# Antibody edits at a mixed polar and nonpolar site on a dioxygenase N-terminal domain

The site on this target, a non-haem dioxygenase N-terminal domain-containing protein, poses a problem of mixed chemistry. Acidic and basic side chains lie among tyrosines, methionines and prolines, so a binder must cover nonpolar surface without stranding charges. No antibody described here was made or assayed; all structures and binding outcomes were computed.

Target sequence: MGIEYKIKFVMPMDFDPSALLRKLPSPIERSAMAEIYNYAVESDGFYFVDHLVNREIASVALRLFIDEALTHSPSIQIIEP

Starting antibody Fv: VH: EVQLQQSGAELVKPGASVKLSCTASGFDIELYTMHWVKQRPEQGLEWIGRIAVRNGFIKYDPKFQGKATITADTSSNTAYLQLSSLTSEDTAVYYCAREVGSTYWGQGTTLTVSS VL: DIVLTQSQKFMSTSVGDRVSVTCKASQNVDTSLAWYQQKPGQSPKALIYSASYRQSGVPDRFTGSGSGTDFTLTISNVQSEDLAEYFCQQSNSLPYTFGGGTKLEIK

This is the structural model for those sequences.
Amino acid sequence: MGIEYKIKFVMPMDFDPSALLRKLPSPIERSAMAEIYNYAVESDGFYFVDHLVNREIASVALRLFIDEALTHSPSIQIIEP
Amino acid sequence: EVQLQQSGAELVKPGASVKLSCTASGFDIELYTMHWVKQRPEQGLEWIGRIAVRNGFIKYDPKFQGKATITADTSSNTAYLQLSSLTSEDTAVYYCAREVGSTYWGQGTTLTVSS
Amino acid sequence: DIVLTQSQKFMSTSVGDRVSVTCKASQNVDTSLAWYQQKPGQSPKALIYSASYRQSGVPDRFTGSGSGTDFTLTISNVQSEDLAEYFCQQSNSLPYTFGGGTKLEIK
């Protein structure tokens, strides 16, 4: 349950998610992080869910996904999927 | 080189359960999103669901909620699809696919449900 | 669910021709549409993502176009190895859905 977003942008064919994933608050370092926010990397952008459990942590994660999308495209589209 | 190797064909009886596997080589599934797709000749392709492996984020088509269970094991680099309470409608070829970057599909697993 | 309609179930063409496979979405999907090729006896192969971007290794004779509800996969200079079924797929809204497919025969 929560607010779900799809952050659409032109995904590069050579996109490597590893750098982005290393920046995120990690479930390994913080147990139950997936209960705070969750995500999927898809061919047309990022799928993100804010579980409405911790606004500060979810906002940091969401901003990282938005920032990453903007490195690949001068504009992005955020929709409810 | 990227490959998805799926488990072999299954012949099972109605009411049983089956667990299909999809083992990745050439990449770490923890960094990717793994999809499962059902194909029947007259019904075409149906998206079952997907898992973002690192964080266990799963979405299903509502038609498969309760029928399908998607999991992954990063230590064996393998994604799984479990199908429960099998009926003849579950007879199909099942594919796994990796997203993102270049999209890759496994070779498919044929499941036959026969009394 | 978003329904994708490929109105031509079968198409026949000759080597060197130009053909267009169409896909119509029941709702706006923006550019969140992919195209797949499935040759007889094989698994699907990704051709196009985000409506118009070719996947790695896909010949440039395959082009995707469209946005919103109307999409086209165009194959120029058709080759004998293009004998396949072609599917569109949307990823705008869950559940993700596929078109019914278009079988292309080469004379």
């Amino acid at each position: 349950m929560g607010i779900e977003y799809k952050i659409k942008f032109v995904m590069p064919m050579d996109f490597d998610p590893s750098a982005l994933l290393r920046k995120l608050p990690s479930p390994i370092e913080r147990s139950a992080m997936a209960e705070i926010y969750n995500y999927a990397v898809e061919s047309d952008g990022f799928y993100f869910v804010d579980h409405l459990v911790n606004r500060e942590i979810a906002s940091v994660a969401l901003r990282l996904f938005i920032d990453e999308a903007l490195t690949h495209s001068p504009s992005i589209q955020i929709i409810e999927p | 080189e990227v490959q998805l190797q799926q488990s072999g064909a299954e012949l099972v009886k109605p009411g049983a359960s089956v667990k299909l596997s999809c083992t990745a080589s050439g990449f770490d599934i923890e960094l990717y999103t793994m999809h499962w797709v059902k194909q029947r000749p007259e019904q075409g392709l149906e998206w079952i669901g997907r898992i973002a492996v690192r964080n266990g984020f799963i979405k299903y088509d509502p038609k498969f909620q309760g029928k399908a269970t998607i999991t992954a094991d990063t230590s064996s680099n393998t994604a799984y699809l479990q199908l429960s309470s099998l009926t003849s409608e579950d007879t199909a070829v099942y594919y796994c696919a990796r997203e993102v970057g270049s999209t890759y599909w496994g070779q498919g697993t044929t499941l036959t449900v026969s009394s | 669910d978003i329904v994708l309609t490929q109105s031509q179930k079968f198409m026949s063409t000759s080597v060197g021709d130009r053909v267009s496979v169409t896909c119509k979405a029941s709702q706006n999907v923006d550019t969140s549409l992919a195209w797949y090729q499935q040759k007889p006896g094989q698994s699907p192969k990704a051709l196009i993502y985000s409506a118009s971007y070719r996947q790695s290794g896909v010949p440039d004779r395959f082009t995707g176009s469209g946005s919103g509800t109307d999409f086209t996969l165009t194959i120029s200079n058709v080759q004998s190895e293009d004998l396949a079924e072609y599917f569109c797929q949307q990823s705008n809204s869950l559940p993700y859905t596929f078109g019914g497919g278009t079988k292309l025969e080469i004379k």

Binder residues are marked HC (heavy chain) or LC (light chain), and unmarked residues belong to the target. Numbering is sequential along each chain. Each variant was built from and compared with the current lead, initially the starting Fv.

## 1. HC V100L and LC Y96V

HC V100, in CDR-H3, packed against M11, F15 and V41 to S43, while LC Y96, in CDR-L3, hydrogen-bonded to E42. The variant was predicted to bind more weakly and was dropped. Neither replacement kept a steady contact. Leucine may have fitted the valine's niche poorly, and LC V96 had no hydroxyl to offer E42.

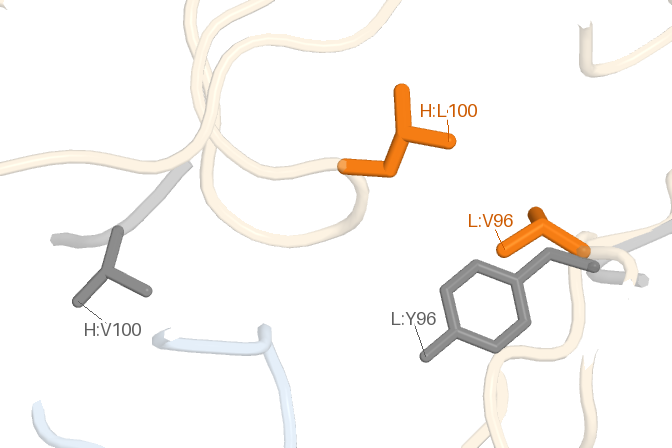
HC V100L and LC Y96V are shown on the new pose, with old side chains gray and new ones orange; target residues, blue in other close-ups, are too distant to be drawn. These views use one predicted model apiece and draw its polar contacts as dashes; the description keeps to bonds found in a majority of the models.

## 2. HC K59R and LC L94D

HC K59, in CDR-H2, formed a salt bridge with E4, and both it and LC L94 rested against Y47. Predicted binding was far weaker, with no reliable placement on the target. Aspartate may have been a poor neighbor for the Y47 ring, although the arginine could also have been responsible.

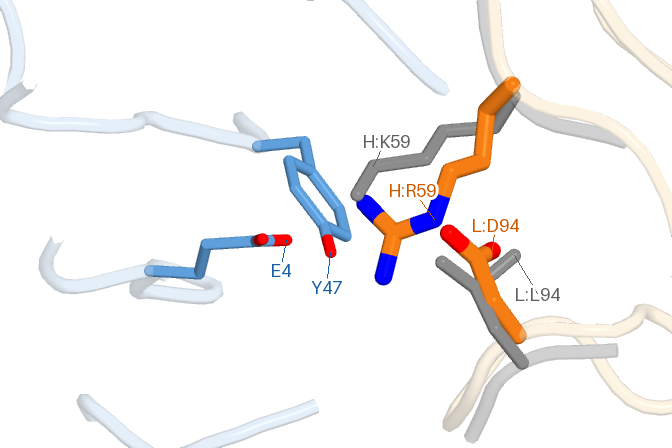
HC K59R and LC L94D are overlaid on the earlier pose beside E4 and Y47.

## 3. HC K59R and LC S32I

The same edit to the lysine facing E4 was paired with one at LC S32, a CDR-L1 hydrogen-bond partner of K8 and D44. This variant was predicted to bind much more weakly, and its position was uncertain. Isoleucine could not make the serine's bonds. HC K59R, common to both pairings, was also suspect but was never tried alone.

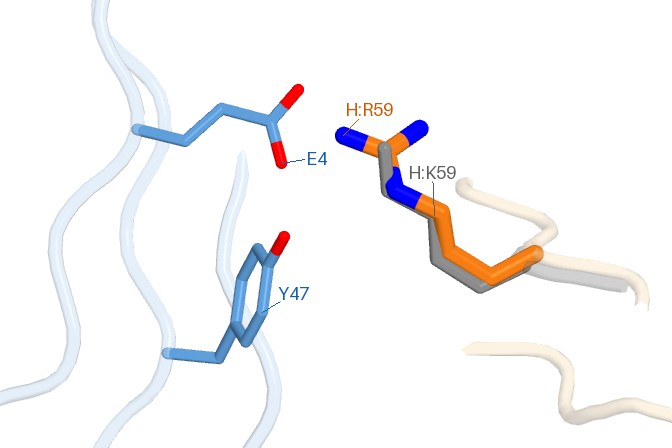
HC K59R is overlaid on the earlier pose near E4 and Y47.

## 4. HC R50H and HC N55W

In CDR-H2, HC R50 formed a salt bridge with E42, and HC N55 hydrogen-bonded to N38 and the Y39 backbone. The pair was predicted to weaken binding sharply. Tryptophan packed against P27 and Y39 without those hydrogen bonds, while histidine only grazed A40 and E42. The lost salt bridge was a plausible cause, since histidine is shorter and usually uncharged.

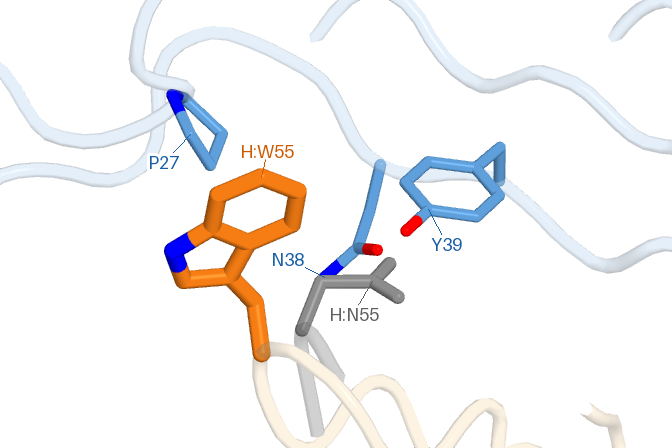
HC N55W is shown with P27, N38 and Y39.

## 5. HC E99R and LC N92Q

HC E99, in CDR-H3, lay against E42 and hydrogen-bonded to S43, while LC N92 bonded to K8. Much weaker binding was predicted, and no dependable structure of the complex emerged. Despite its complementary charge, arginine may have been too long for the space, or glutamine may have overshot K8.

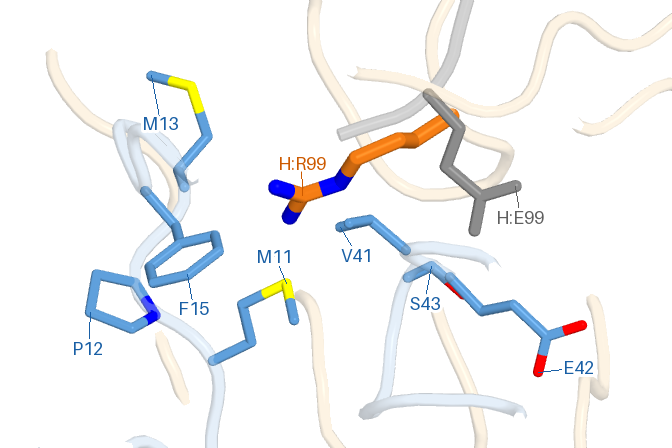
HC E99R is shown among M11, F15, E42 and S43.

## 6. HC E99L and LC Y53K

The glutamate beside E42 and S43 became leucine, and LC Y53, which packed on V10 from CDR-L2, became lysine. The variant was predicted to bind more tightly and became the current lead, carrying both edits forward.

HC L99 bonded to S43 through its own backbone, and LC K53 still covered V10. HC S102 gained a hydrogen bond to the M13 backbone and LC N92 one to K6, although LC S32 lost its bond to K8. Removing a negative charge near E42 and D44 may have relieved repulsion, but the edits' contributions were not separated.

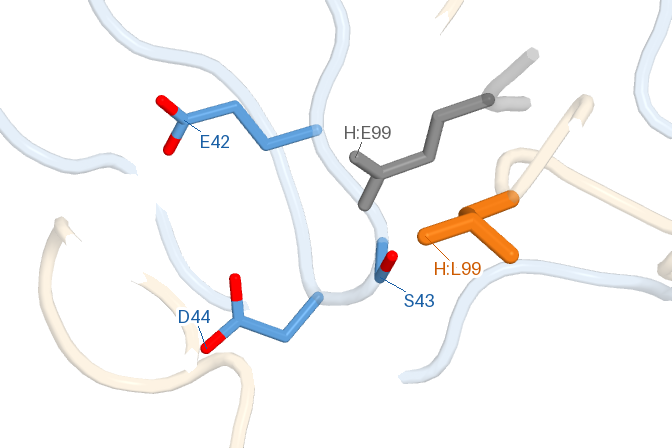
HC E99L is shown beside E42, S43 and D44.

## 7. HC F57S and HC L99Q

The ring of HC F57, in CDR-H2, lay against N38, Y39 and Y47, while HC L99 bonded to S43 through its backbone. With both made polar, predicted binding was far weaker and the pose unreliable. Serine was probably too small to cover the tyrosines, though glutamine may have added to the cost.

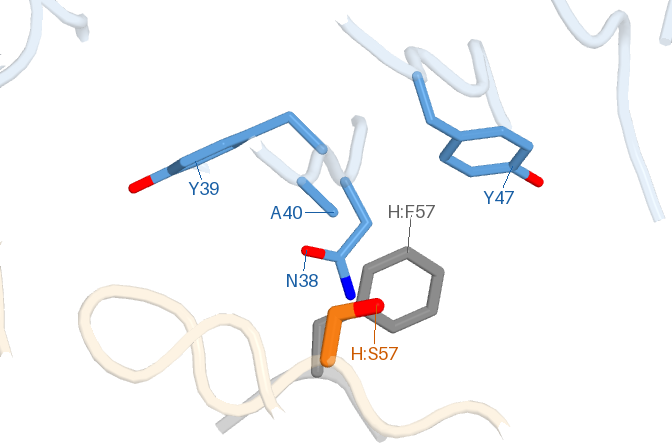
HC F57S is overlaid on the earlier pose with N38, Y39, A40 and Y47.

## 8. HC F57N and HC V100Y

These edits replaced the same ring over Y39 and Y47, along with the valine touching M11, V41 and E42. The variant was predicted to bind much more weakly and could not be placed with confidence. Asparagine gave up aromatic packing, and tyrosine may have overfilled the valine's space.

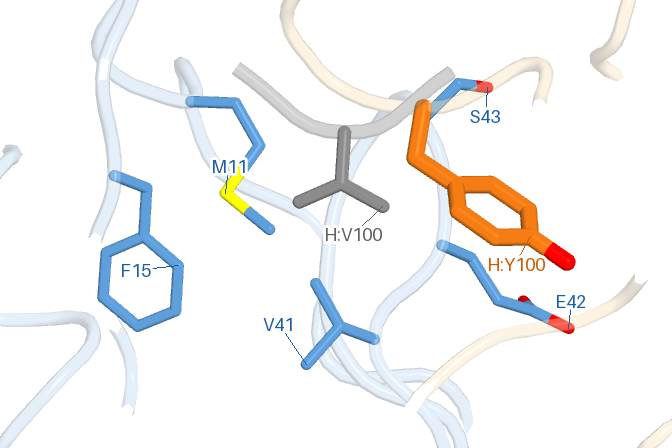
HC V100Y is shown among M11, F15, V41, E42 and S43.

## 9. HC L31P and HC Y32I

In CDR-H1, HC L31 touched helical residues P17 and S18, while HC Y32 touched P17 and hydrogen-bonded to the F15 backbone. Predicted binding was essentially unchanged, and the current lead stayed. Proline still reached S18 and isoleucine P17, suggesting that modest nonpolar contact sufficed here without the hydrogen bond.

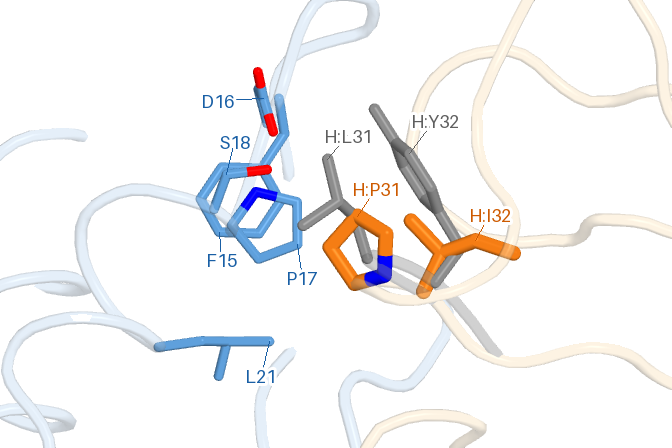
HC L31P and HC Y32I are shown near F15, P17, S18 and L21.

## 10. HC G101N and LC Y96V

HC G101, in CDR-H3, only brushed M11, P12 and M13, and LC Y96 now hydrogen-bonded to S43. The result was far weaker predicted binding, without a trustworthy pose. Valine again removed the hydroxyl, and a side chain in place of glycine may have crowded or strained the loop.

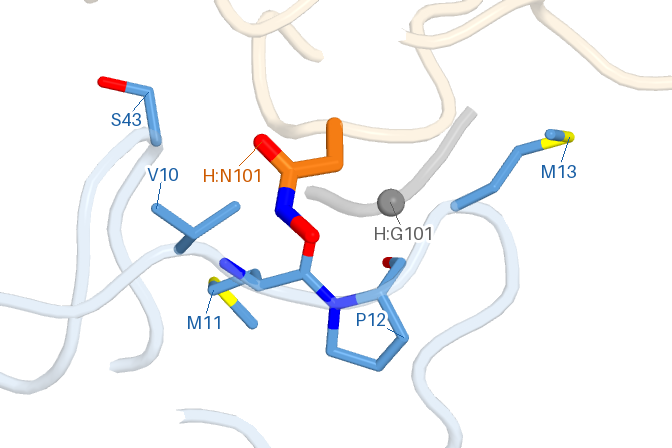
HC G101N is shown beside V10 to M13 and S43.

## 11. HC N55Y and LC Y49K

HC N55 hydrogen-bonded to N38 and the Y39 backbone, and framework residue LC Y49 packed on M13. Tighter binding was predicted, so this variant became the current lead with both edits retained.

HC Y55 packed against P27 and Y39 and bonded to N38 through its backbone, while LC K49 had no stable contact. HC L31 reached L21, HC R54 bonded to the L21 backbone, and HC F57 regained V49. HC L99 and LC Y96 each lost a bond to S43.

The ring probably suited the proline and tyrosine surface, though the lysine may have contributed indirectly. Tryptophan had reached the same surface in variant 4, where its bulk or the accompanying HC R50H could have outweighed any benefit.

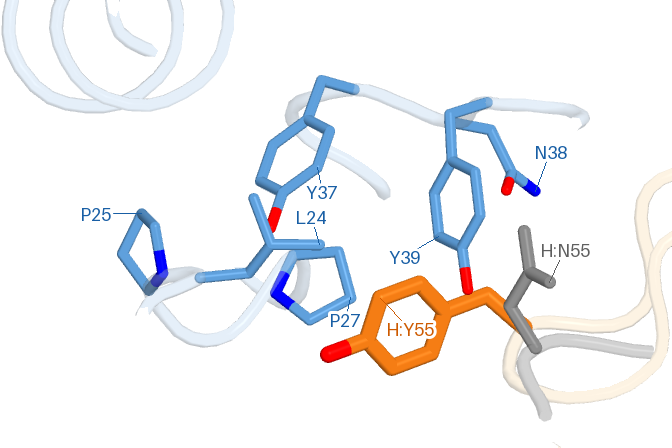
HC N55Y is shown with P27, N38 and Y39.

## 12. HC Y55G and HC F57I

HC Y55 covered P27 and Y39, while HC F57 contacted N38, Y39, Y47 and V49. Without these rings, the antibody was predicted to bind far more weakly and had no clear placement. Glycine offered no side chain for packing, and branched isoleucine was probably a poor substitute for a flat ring.

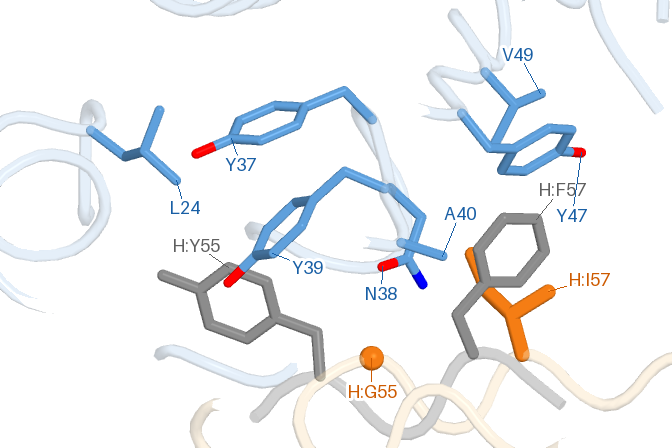
HC Y55G and HC F57I are shown near N38, Y39, Y47 and V49.

## 13. HC R54N and LC Y96F

HC R54, in CDR-H2, lay along L21 and bonded to its backbone, whereas LC Y96 now only skimmed E42 and S43. The edits were predicted to weaken binding greatly, leaving the pose in doubt. Asparagine likely lacked the reach for L21, though the lost tyrosine hydroxyl may also have mattered.

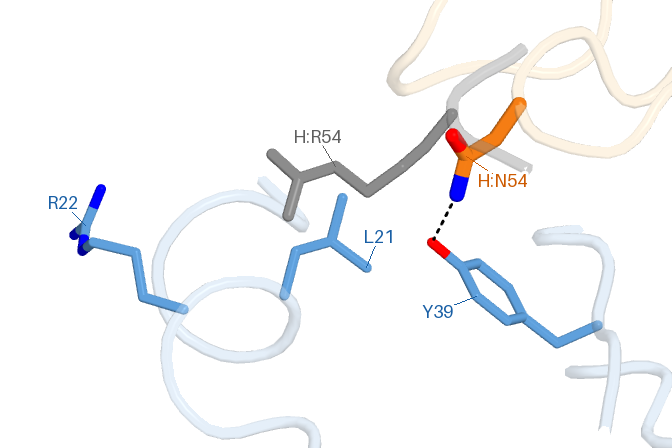
HC R54N is shown with L21, R22 and Y39.

## 14. HC Y55T and LC S50R

HC Y55 rested on P27 and Y39, and LC S50, in CDR-L2, made marginal contact with V10. This variant was predicted to bind much more weakly, with no credible docked structure. Threonine was probably too short to replace the ring, and arginine may have crowded V10.

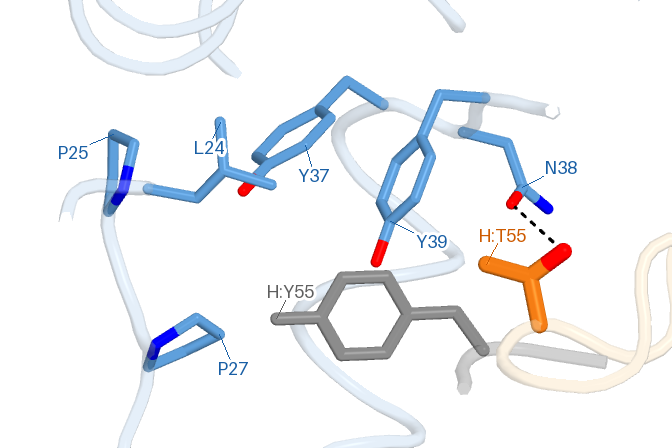
HC Y55T is shown near P27, N38 and Y39.

## 15. LC Q55V and LC S56T

In CDR-L2, LC Q55 packed against M13, which LC S56 scarcely reached. The variant was predicted to bind about as tightly as the current lead and was not adopted. Valine kept the M13 contact and threonine remained peripheral, while LC K49 picked up M13 and HC V100 lost F15. The methionine apparently needed only a surface to rest on.

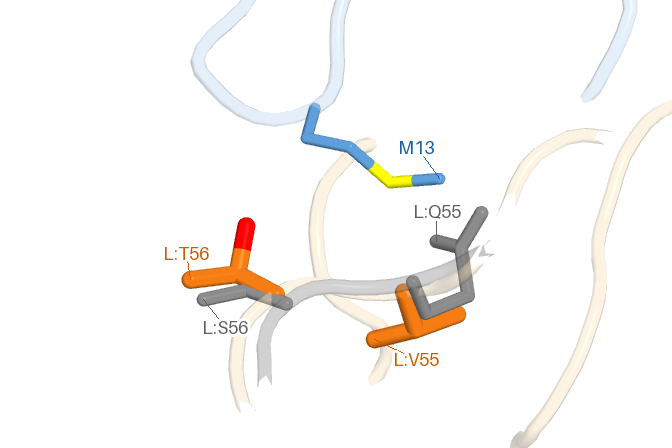
LC Q55V and LC S56T are shown beside M13.

## 16. HC T33W and HC S102W

HC T33, in CDR-H1, hydrogen-bonded to the V41 backbone, and HC S102, in CDR-H3, to the M13 backbone. Predicted binding became far weaker, and the complex could not be modelled reliably. Tryptophans probably prevented the close approach that small hydroxyl side chains had allowed.

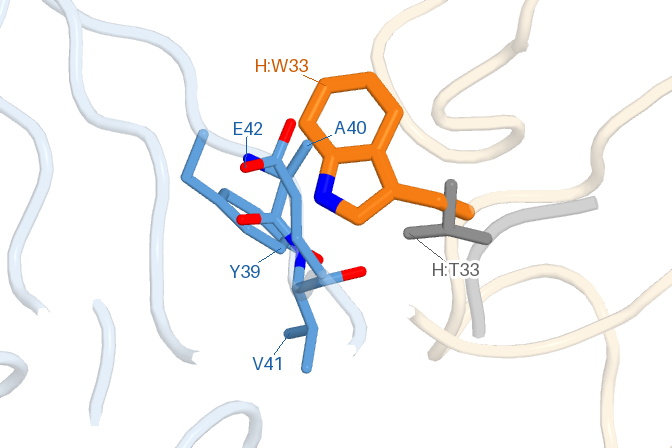
HC T33W is overlaid on the earlier pose beside Y39 to E42.

## 17. HC L99S and LC Q55R

HC L99 by now made only glancing contact with S43, while LC Q55 packed on M13. The variant was predicted to bind far more weakly and lacked a dependable pose. The contacts did not explain so large a loss. Leucine may have supported the shape of CDR-H3, or arginine may have been unwelcome beside M13.

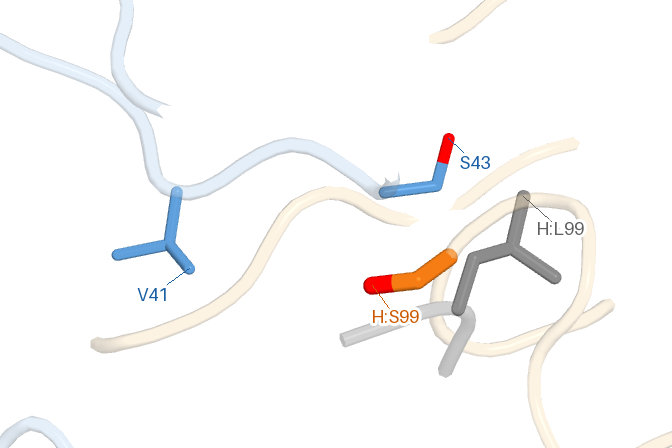
HC L99S is shown with V41 and S43.

## The best design and what the target favors

Variant 11 was the best design, carrying HC N55Y, HC E99L, LC Y49K and LC Y53K. It was predicted to bind far more tightly than the starting Fv, with a confidently modelled interface.

Final sequence: VH: EVQLQQSGAELVKPGASVKLSCTASGFDIELYTMHWVKQRPEQGLEWIGRIAVRYGFIKYDPKFQGKATITADTSSNTAYLQLSSLTSEDTAVYYCARLVGSTYWGQGTTLTVSS VL: DIVLTQSQKFMSTSVGDRVSVTCKASQNVDTSLAWYQQKPGQSPKALIKSASKRQSGVPDRFTGSGSGTDFTLTISNVQSEDLAEYFCQQSNSLPYTFGGGTKLEIK

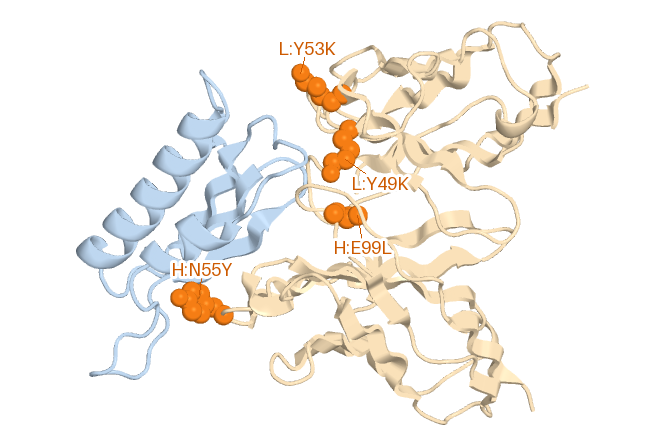
The final complex is shown with the target pale blue, the binder pale orange and the changed side chains as orange spheres.

Because edits came in pairs, preferences at single positions remained inferences. The predictions favored aromatic rings at HC 55 and HC 57 over P27, Y39 and Y47, and a long arginine at HC 54 along L21. They also favored keeping the salt bridges from HC R50 to E42, HC K59 to E4 and, though it was never edited, LC D30 to K8.

In CDR-H3, the preferred pattern was leucine at HC 99, compact valine at HC 100 and glycine at HC 101. Small polar residues suited HC 33 and HC 102 against the target backbone, and LC 32 and LC 92 near D44 and K8. Every variant that replaced LC Y96 was predicted to bind more weakly, whereas HC 31, HC 32, LC 55 and LC 56 tolerated the small or nonpolar replacements tried together there.

The predictions argued against removing the CDR-H2 rings, giving up salt bridges, placing charged or polar side chains at HC 99, and adding bulk where the antibody approached the target backbone.